Let's begin with the starting design, a helical minibinder of 84 residues, and its target, a C-type lectin domain-containing protein from Percomorphaceae fishes.

Target sequence: MASSLYFVVLLCLTGGLWTGANAQGKDQSVNPDEDGDCCVSCPPGWTQFENNCYIFYFSAKDWADAEVACIAVGGNLAPVHNKEQLTFIEEMIKRSTGSEVPSWLGGHDAVKEGVWLWSDGSKFDYKFWSAGEPSNGGGAENCMVNAFSGKANDLNCQNKKSYVCGKSLY

Starting design: QLMSLQEKILRKFRAFKKQFEEIKKRRNSDNFSEELEELMEQVEYVFENLRDKAKDGGEEDIADMAENALEIFQDFVEEIKNDQ

This is the structural model for those sequences.
């Protein structure tokens, strides 16, 4: 049985089914087999913002389990590189839940206290900590949670929270 | 056709959040504590049943959603009590 990832790859290879339906797979031209069309649109349930796809999961998981869950669907816990991405994520959560539900993002300093990294390996180049954060109380609060109003807090990574996955549209 | 169990959990959560916000506007009323308790009873009843239904169907991730909905609402209620 094909895995979910395998199934997605197969759908992209036959992308004519939903993008033009019946494009007759004869897109033997140089472009169609590697055409970004089959992989440009976000998967079902994901919402596109610029060149990224995001999905919010209401289920509560600790940070590590949330990261594994995001990886399993082809992403990572979402990084945030600018205010516009953060605003989009906040609005997505509010649309889904009608409220400001605290949610895991991809930030952590679990490897070295005070050194913040995104789990997807992208550059940690945008800071939006609440006043007094990250607190790193006793070194037990090593993961980033969305605090809304353009801000983040750090929390103990073993807390169970809702979470946001992100992936690049490439 | 029937709404997925996941979407049903989120729709109930949003509906209860709206009710909570209306009760919150009346936080100085004589009936505030009673209205809040009645809401919490409904929240517990609905999400515990949805959790159990998801578990019976072998859908543990969906059961976790229902449990999380309940926990988030407990936090809403605790926050407003701490403001008093």
């Amino acid at each position: 049985m094909a895995s979910s990832l395998y199934f997605v790859v197969l759908l992209c290879l036959t992308g004519g089914l939903w993008t033009g339906a019946n494009a007759q797979g004869k897109d033997q031209s140089v472009n169609p087999d590697e055409d970004g069309d089959c992989c440009v649109s976000c998967p079902p349930g994901w919402t596109q913002f610029e060149n990224n796809c995001y999905i919010f999961y209401f289920s509560a998981k600790d940070w590590a389990d949330a990261e594994v869950a995001c990886i399993a669907v082809g992403g990572n816990l979402a990084p945030v590189h600018n205010k516009e991405q953060l605003t989009f994520i906040e609005e997505m959560i509010k649309r889904s839940t009608g409220s400001e539900v605290p949610s895991w993002l991809g930030g952590h300093d679990a490897v070295k206290e005070g050194v913040w990294l995104w789990s997807d390996g992208s550059k940690f180049d945008y800071k939006f900590w609440s006043a007094g954060e990250p607190s790193n109380g006793g070194g037990a609060e090593n993961c980033m949670v969305n605090a809304f109003s353009g801000k983040a807090n750090d929390l103990n990574c073993q807390n169970k929270k809702s979470y946001v996955c992100g992936k690049s549209l490439y | 056709q029937l709404m997925s169990l996941q979407e049903k959990i989120l729709r109930k959560f949003r509906a209860f959040k709206k009710q909570f916000e209306e009760i919150k506007k009346r936080r100085n009323s004589d009936n505030f504590s009673e209205e809040l308790e009645e809401l919490m009873e409904q929240v517990e009843y609905v999400f515990e049943n949805l959790r159990d239904k998801a578990k019976d169907g072998g859908e543990e991730d969906i059961a976790d959603m229902a449990e999380n909905a309940l926990e988030i609402f407990q936090d809403f209620v605790e926050e407003i009590k701490n403001d008093q």

The binder rested its first and third helices on a patch made mostly of loops. At the centre was the target's F58, surrounded by binder residues L10, F13, M65, A69 and I72. F13 also reached the target's T97 and V101, and I72 shared that valine.

Polar contacts ringed this core. The binder's R14 lay against T97 and hydrogen-bonded to the backbone of target S96. Its N68 touched A60 and hydrogen-bonded to S162 and the F58 backbone, while its D61 made a backbone hydrogen bond to target S59 and a salt bridge with target K61.

Nothing here was measured: the structures were computed, and each change in binding reflects how a structure prediction model scored the interface. Each mutant was compared with its parent, the best design up to that point. Edits always refer to the binder.

## F13W

The first mutant, F13W, was predicted to weaken binding sharply. The parent's phenylalanine had fitted against target F58, T97 and V101, but with tryptophan the model could not place the binder reliably. Both side chains are aromatic, so the likely trouble was the shape and bulk of the double ring. The starting design remained the parent.

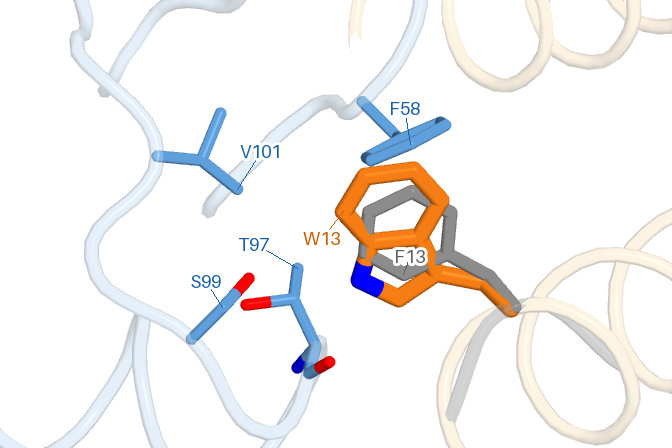
F13W laid onto the parent's pose near target F58, T97, S99 and V101, with the old side chain gray, the new one orange and target residues blue. Here and below, any dashes link polar atoms that lie close in one sampled model; the text counts only contacts that most of the models share.

## F13Q/I72F

F13Q/I72F scored far below the parent and gave no dependable complex. Both original residues had covered target F58 and V101. Glutamine put a polar amide in that greasy spot, and phenylalanine asked for more room than isoleucine. Either could have been responsible, and both were dropped.

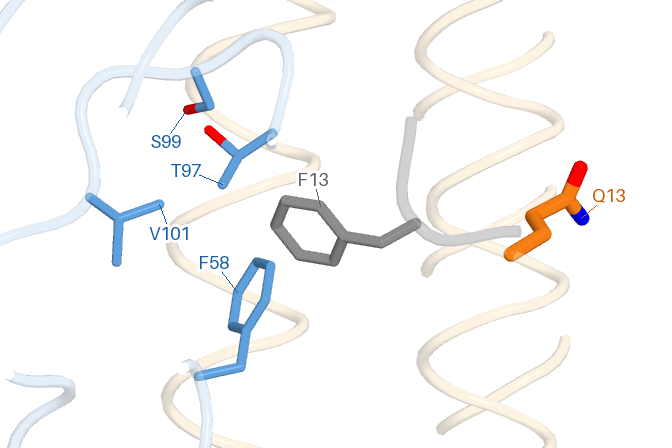
The F13Q edit with target F58, T97, S99 and V101.

## A69L/F76N

With A69L/F76N, predicted binding fell steeply. A69 had sat directly against target F58, whereas F76 had only grazed S99. The mutant's placement was uncertain, so we can only infer that leucine crowded F58, that asparagine removed useful hydrophobic surface, or both.

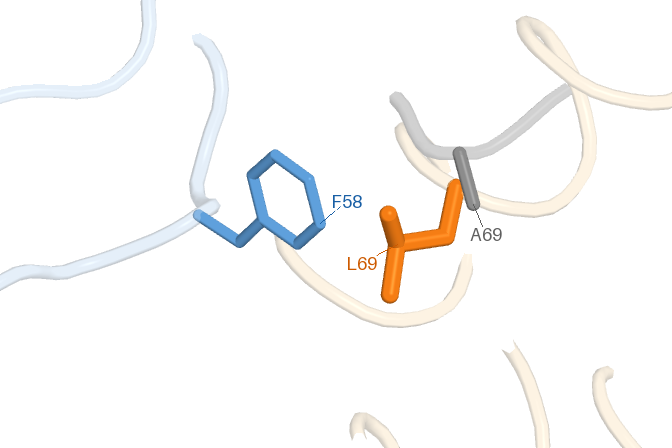
The A69L edit beside target F58.

## L10R

L10R was also predicted to weaken binding greatly, leaving no trustworthy arrangement of the two chains. Leucine had formed part of the nonpolar wall around target F58. Arginine probably brought a charge to a place where it was costly to shield from water.

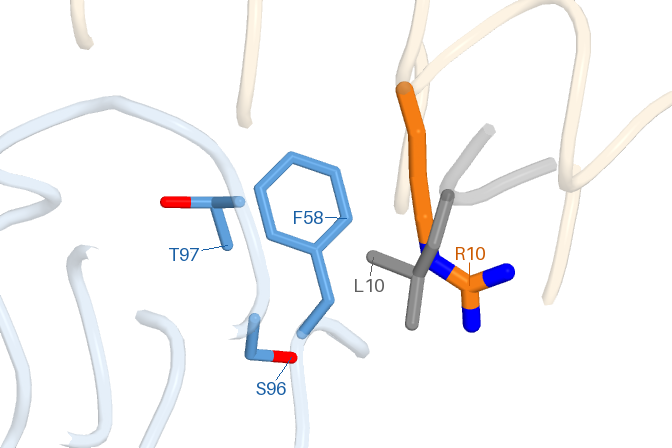
The L10R edit with target F58, S96 and T97.

## A69Y

On its own, A69Y scored far below the parent, and the model found no convincing way to dock it. Alanine's methyl group had touched target F58, which suggests that the helix ran very close to the ring. A tyrosine in that gap would plausibly push the partners apart, as the earlier leucine may have done.

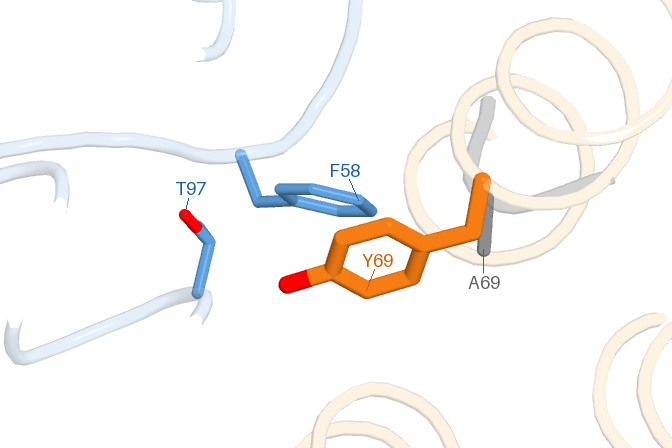
A69Y laid onto the parent's pose, with target F58 and T97.

## N68L

N68L scored about level with the parent. Leucine gave up asparagine's hydrogen bonds to target S162 and the F58 backbone, kept the contact with A60 and added one with K161. Elsewhere, binder L10 reached T97, and binder D64 formed a salt bridge with K160.

Gains and losses apparently cancelled, so the asparagine's hydrogen bonds seemed replaceable. The edit was not kept.

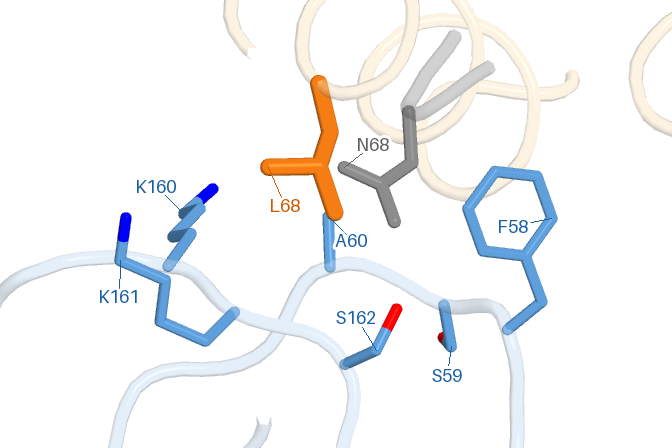
The N68L edit among target F58, S59, A60, K160, K161 and S162.

## F13Y/N68W

F13Y/N68W was predicted to strengthen binding. Tyrosine kept the packing against target F58 and T97, lost V101, and added a hydrogen bond to S99. Tryptophan spread much further than asparagine, touching F58, A60, V101, P102 and K161. It gave up the bond to the F58 backbone but retained one to S162. Binder D64 also settled against K160 in a salt bridge, while I72 let go of V101.

Notice that each new side chain combined an aromatic face with a hydrogen-bonding group, a plausible match for loops that mix nonpolar residues with serines. Neither edit was tested alone, so the credit belongs to the pair. This mutant became the parent.

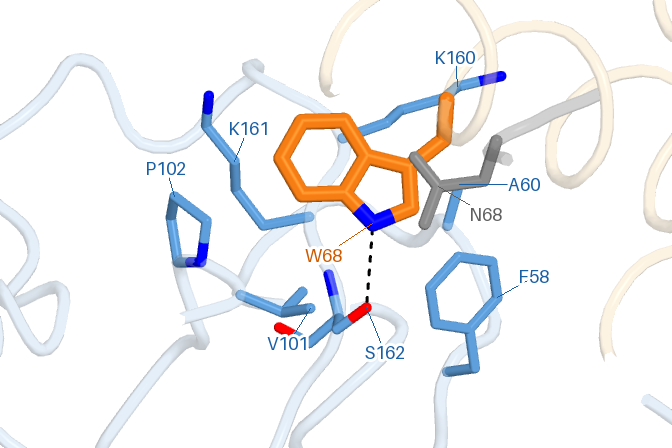
The N68W edit with target F58, A60, V101, P102, K160, K161 and S162.

## K17N/W68D

Next came K17N/W68D, which scored far below the new parent and could not be positioned with confidence. K17 had leaned on target S99, and W68 had spanned the surface from F58 to P102 and K161. A short, charged aspartate could hardly cover that area, although the asparagine may have contributed to the loss. Neither edit was retained.

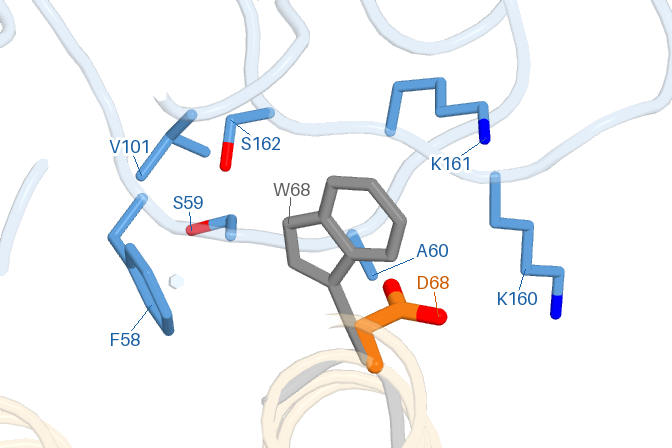
W68D laid onto the parent's pose among target F58, S59, A60, V101, K160, K161 and S162.

## K17S

The single edit K17S scored above the parent. Where lysine had pressed against target S99, serine only brushed T97, G98 and S99. The new packing appeared on the binder's third helix, where I72 regained V101 and F76 came to rest on S99.

Removing a long side chain may have let the target's loop nestle closer, so an edit can help through its neighbours. K17S was carried forward.

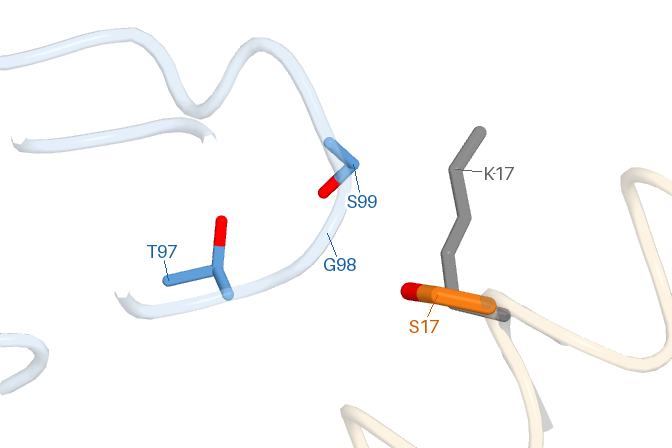
The K17S edit beside target T97, G98 and S99.

## D64Y

D64Y was predicted to weaken binding severely. The aspartate had formed a salt bridge with target K160, and with tyrosine no reliable complex emerged. Losing the negative charge beside a lysine is one likely cause, and the ring's bulk is another. The parent kept D64.

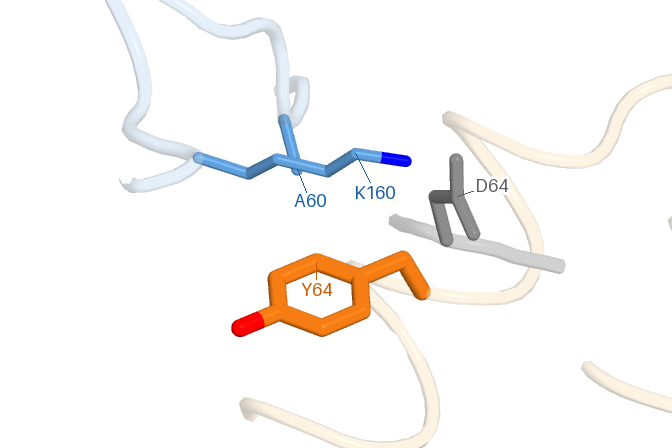
The D64Y edit with target A60 and K160.

## L10S/M65W

A large drop in predicted binding followed L10S/M65W, again without a credible docked structure. Both leucine and methionine had packed against target F58. Serine may have left a gap on one side of the ring, and tryptophan may have overfilled the other, but this mutant could not separate the two effects.

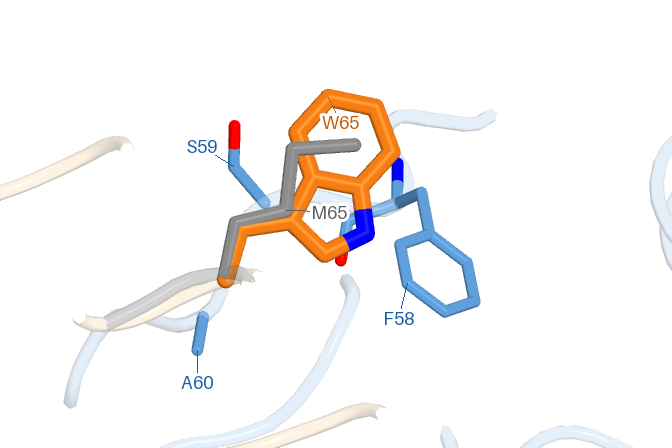
M65W laid onto the parent's pose near target F58, S59 and A60.

## D61E/A69G

D61E/A69G scored far below the parent. The longer glutamate made a salt bridge with target K61, which the aspartate had by now been only skimming. Glycine, however, nearly lost alanine's contact with F58. Binder D64 also lost its bridge to K160, W68 left P102, and F76 left S99.

Glycine removes a methyl group and tends to loosen helices, while glutamate may have drawn the binder out of position. Whatever the cause, a new salt bridge did not make up for it, and both edits were discarded.

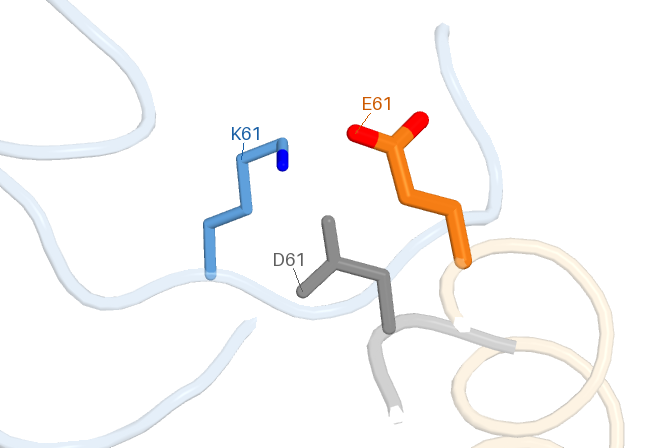
The binder's D61E edit beside target K61.

## Y45D

Y45D left predicted binding essentially unchanged. This position lay on the binder's second helix, and neither side chain made lasting contact with the target. That probably explains why such a drastic chemical change mattered so little. The parent stayed as it was.

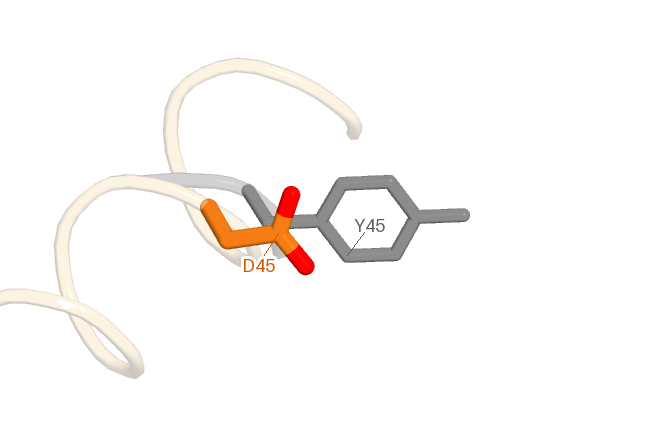
The Y45D edit, with no target residue near enough to be drawn.

## F76D

F76D was predicted to weaken binding by a wide margin. Phenylalanine had rested on target S99, and aspartate made no persistent contact. That loss alone hardly explains the size of the effect. The ring may also have supported the binder's own helix packing, though that is an inference.

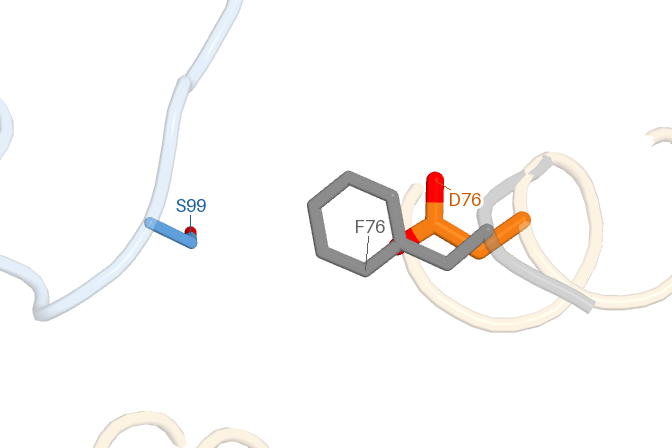
The F76D edit near target S99.

## M65L/F76Q

M65L/F76Q scored below the parent. Leucine kept methionine's contact with target F58 and added S59, while glutamine only glanced off S99 and E100. More tellingly, binder W68, A69 and I72 all lost their packing against F58.

The third helix seemed to have shifted, whether through the branched leucine or the missing aromatic ring. The parent kept M65 and F76.

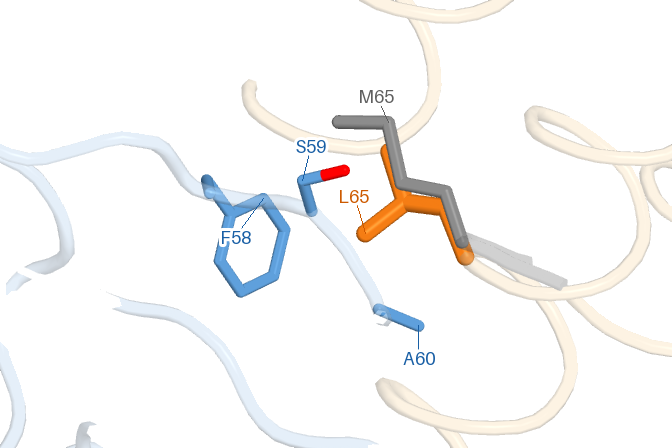
The M65L edit with target F58, S59 and A60.

## L10F/R11K

L10F/R11K was predicted to strengthen binding. Phenylalanine preserved leucine's contact with target F58 and extended to T97, and binder S17 gained a hydrogen bond to S99. Neither arginine nor lysine at position 11 held any steady contact with the target.

A broader nonpolar face at position 10 is an appealing explanation, consistent with the low scores of mutants carrying arginine or serine there. Still, the two edits were only tested together, and both were kept.

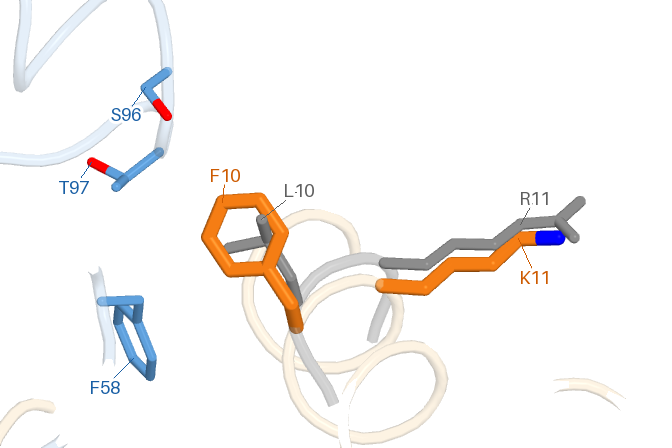
The L10F/R11K mutant in close-up, with target F58, S96 and T97.

## The resulting design

That mutant was the best overall. It carried L10F/R11K/F13Y/K17S/N68W, scored far above the starting design and had a confidently predicted interface.

Final design: QLMSLQEKIFKKYRAFSKQFEEIKKRRNSDNFSEELEELMEQVEYVFENLRDKAKDGGEEDIADMAEWALEIFQDFVEEIKNDQ

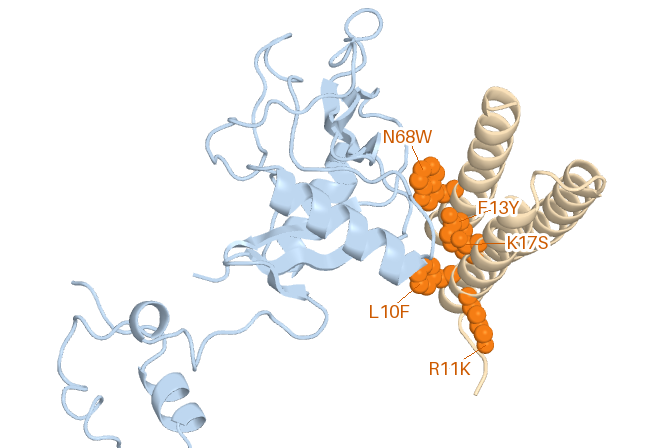
The whole final complex, with the target pale blue, the binder pale orange and side chains that differ from the start as orange spheres.

So what does this target want? The predictions favored a snug hydrophobic collar around its F58, built from binder F10, Y13, M65, W68, A69 and I72. Size mattered: position 13 accommodated phenylalanine or tyrosine, and position 69 did best as alanine. Position 68 had room for a tryptophan that reached target V101 and P102 and hydrogen-bonded to S162.

At the rim, they favored a small serine at binder position 17, hydrogen-bonding to target S99 and the G98 backbone, with Y13 also bonding to S99. They supported keeping an aromatic F76 against that serine and an acidic D64 opposite target K160, while binder R14 stayed against T97 in the final design.

The things to avoid, by these predictions, were tryptophan at 13, bulk at 69, charge at 10 or 76, and trading the aspartate at 64 for a large neutral ring. Above all, the models favored edits that added contacts while leaving the collar around F58 intact.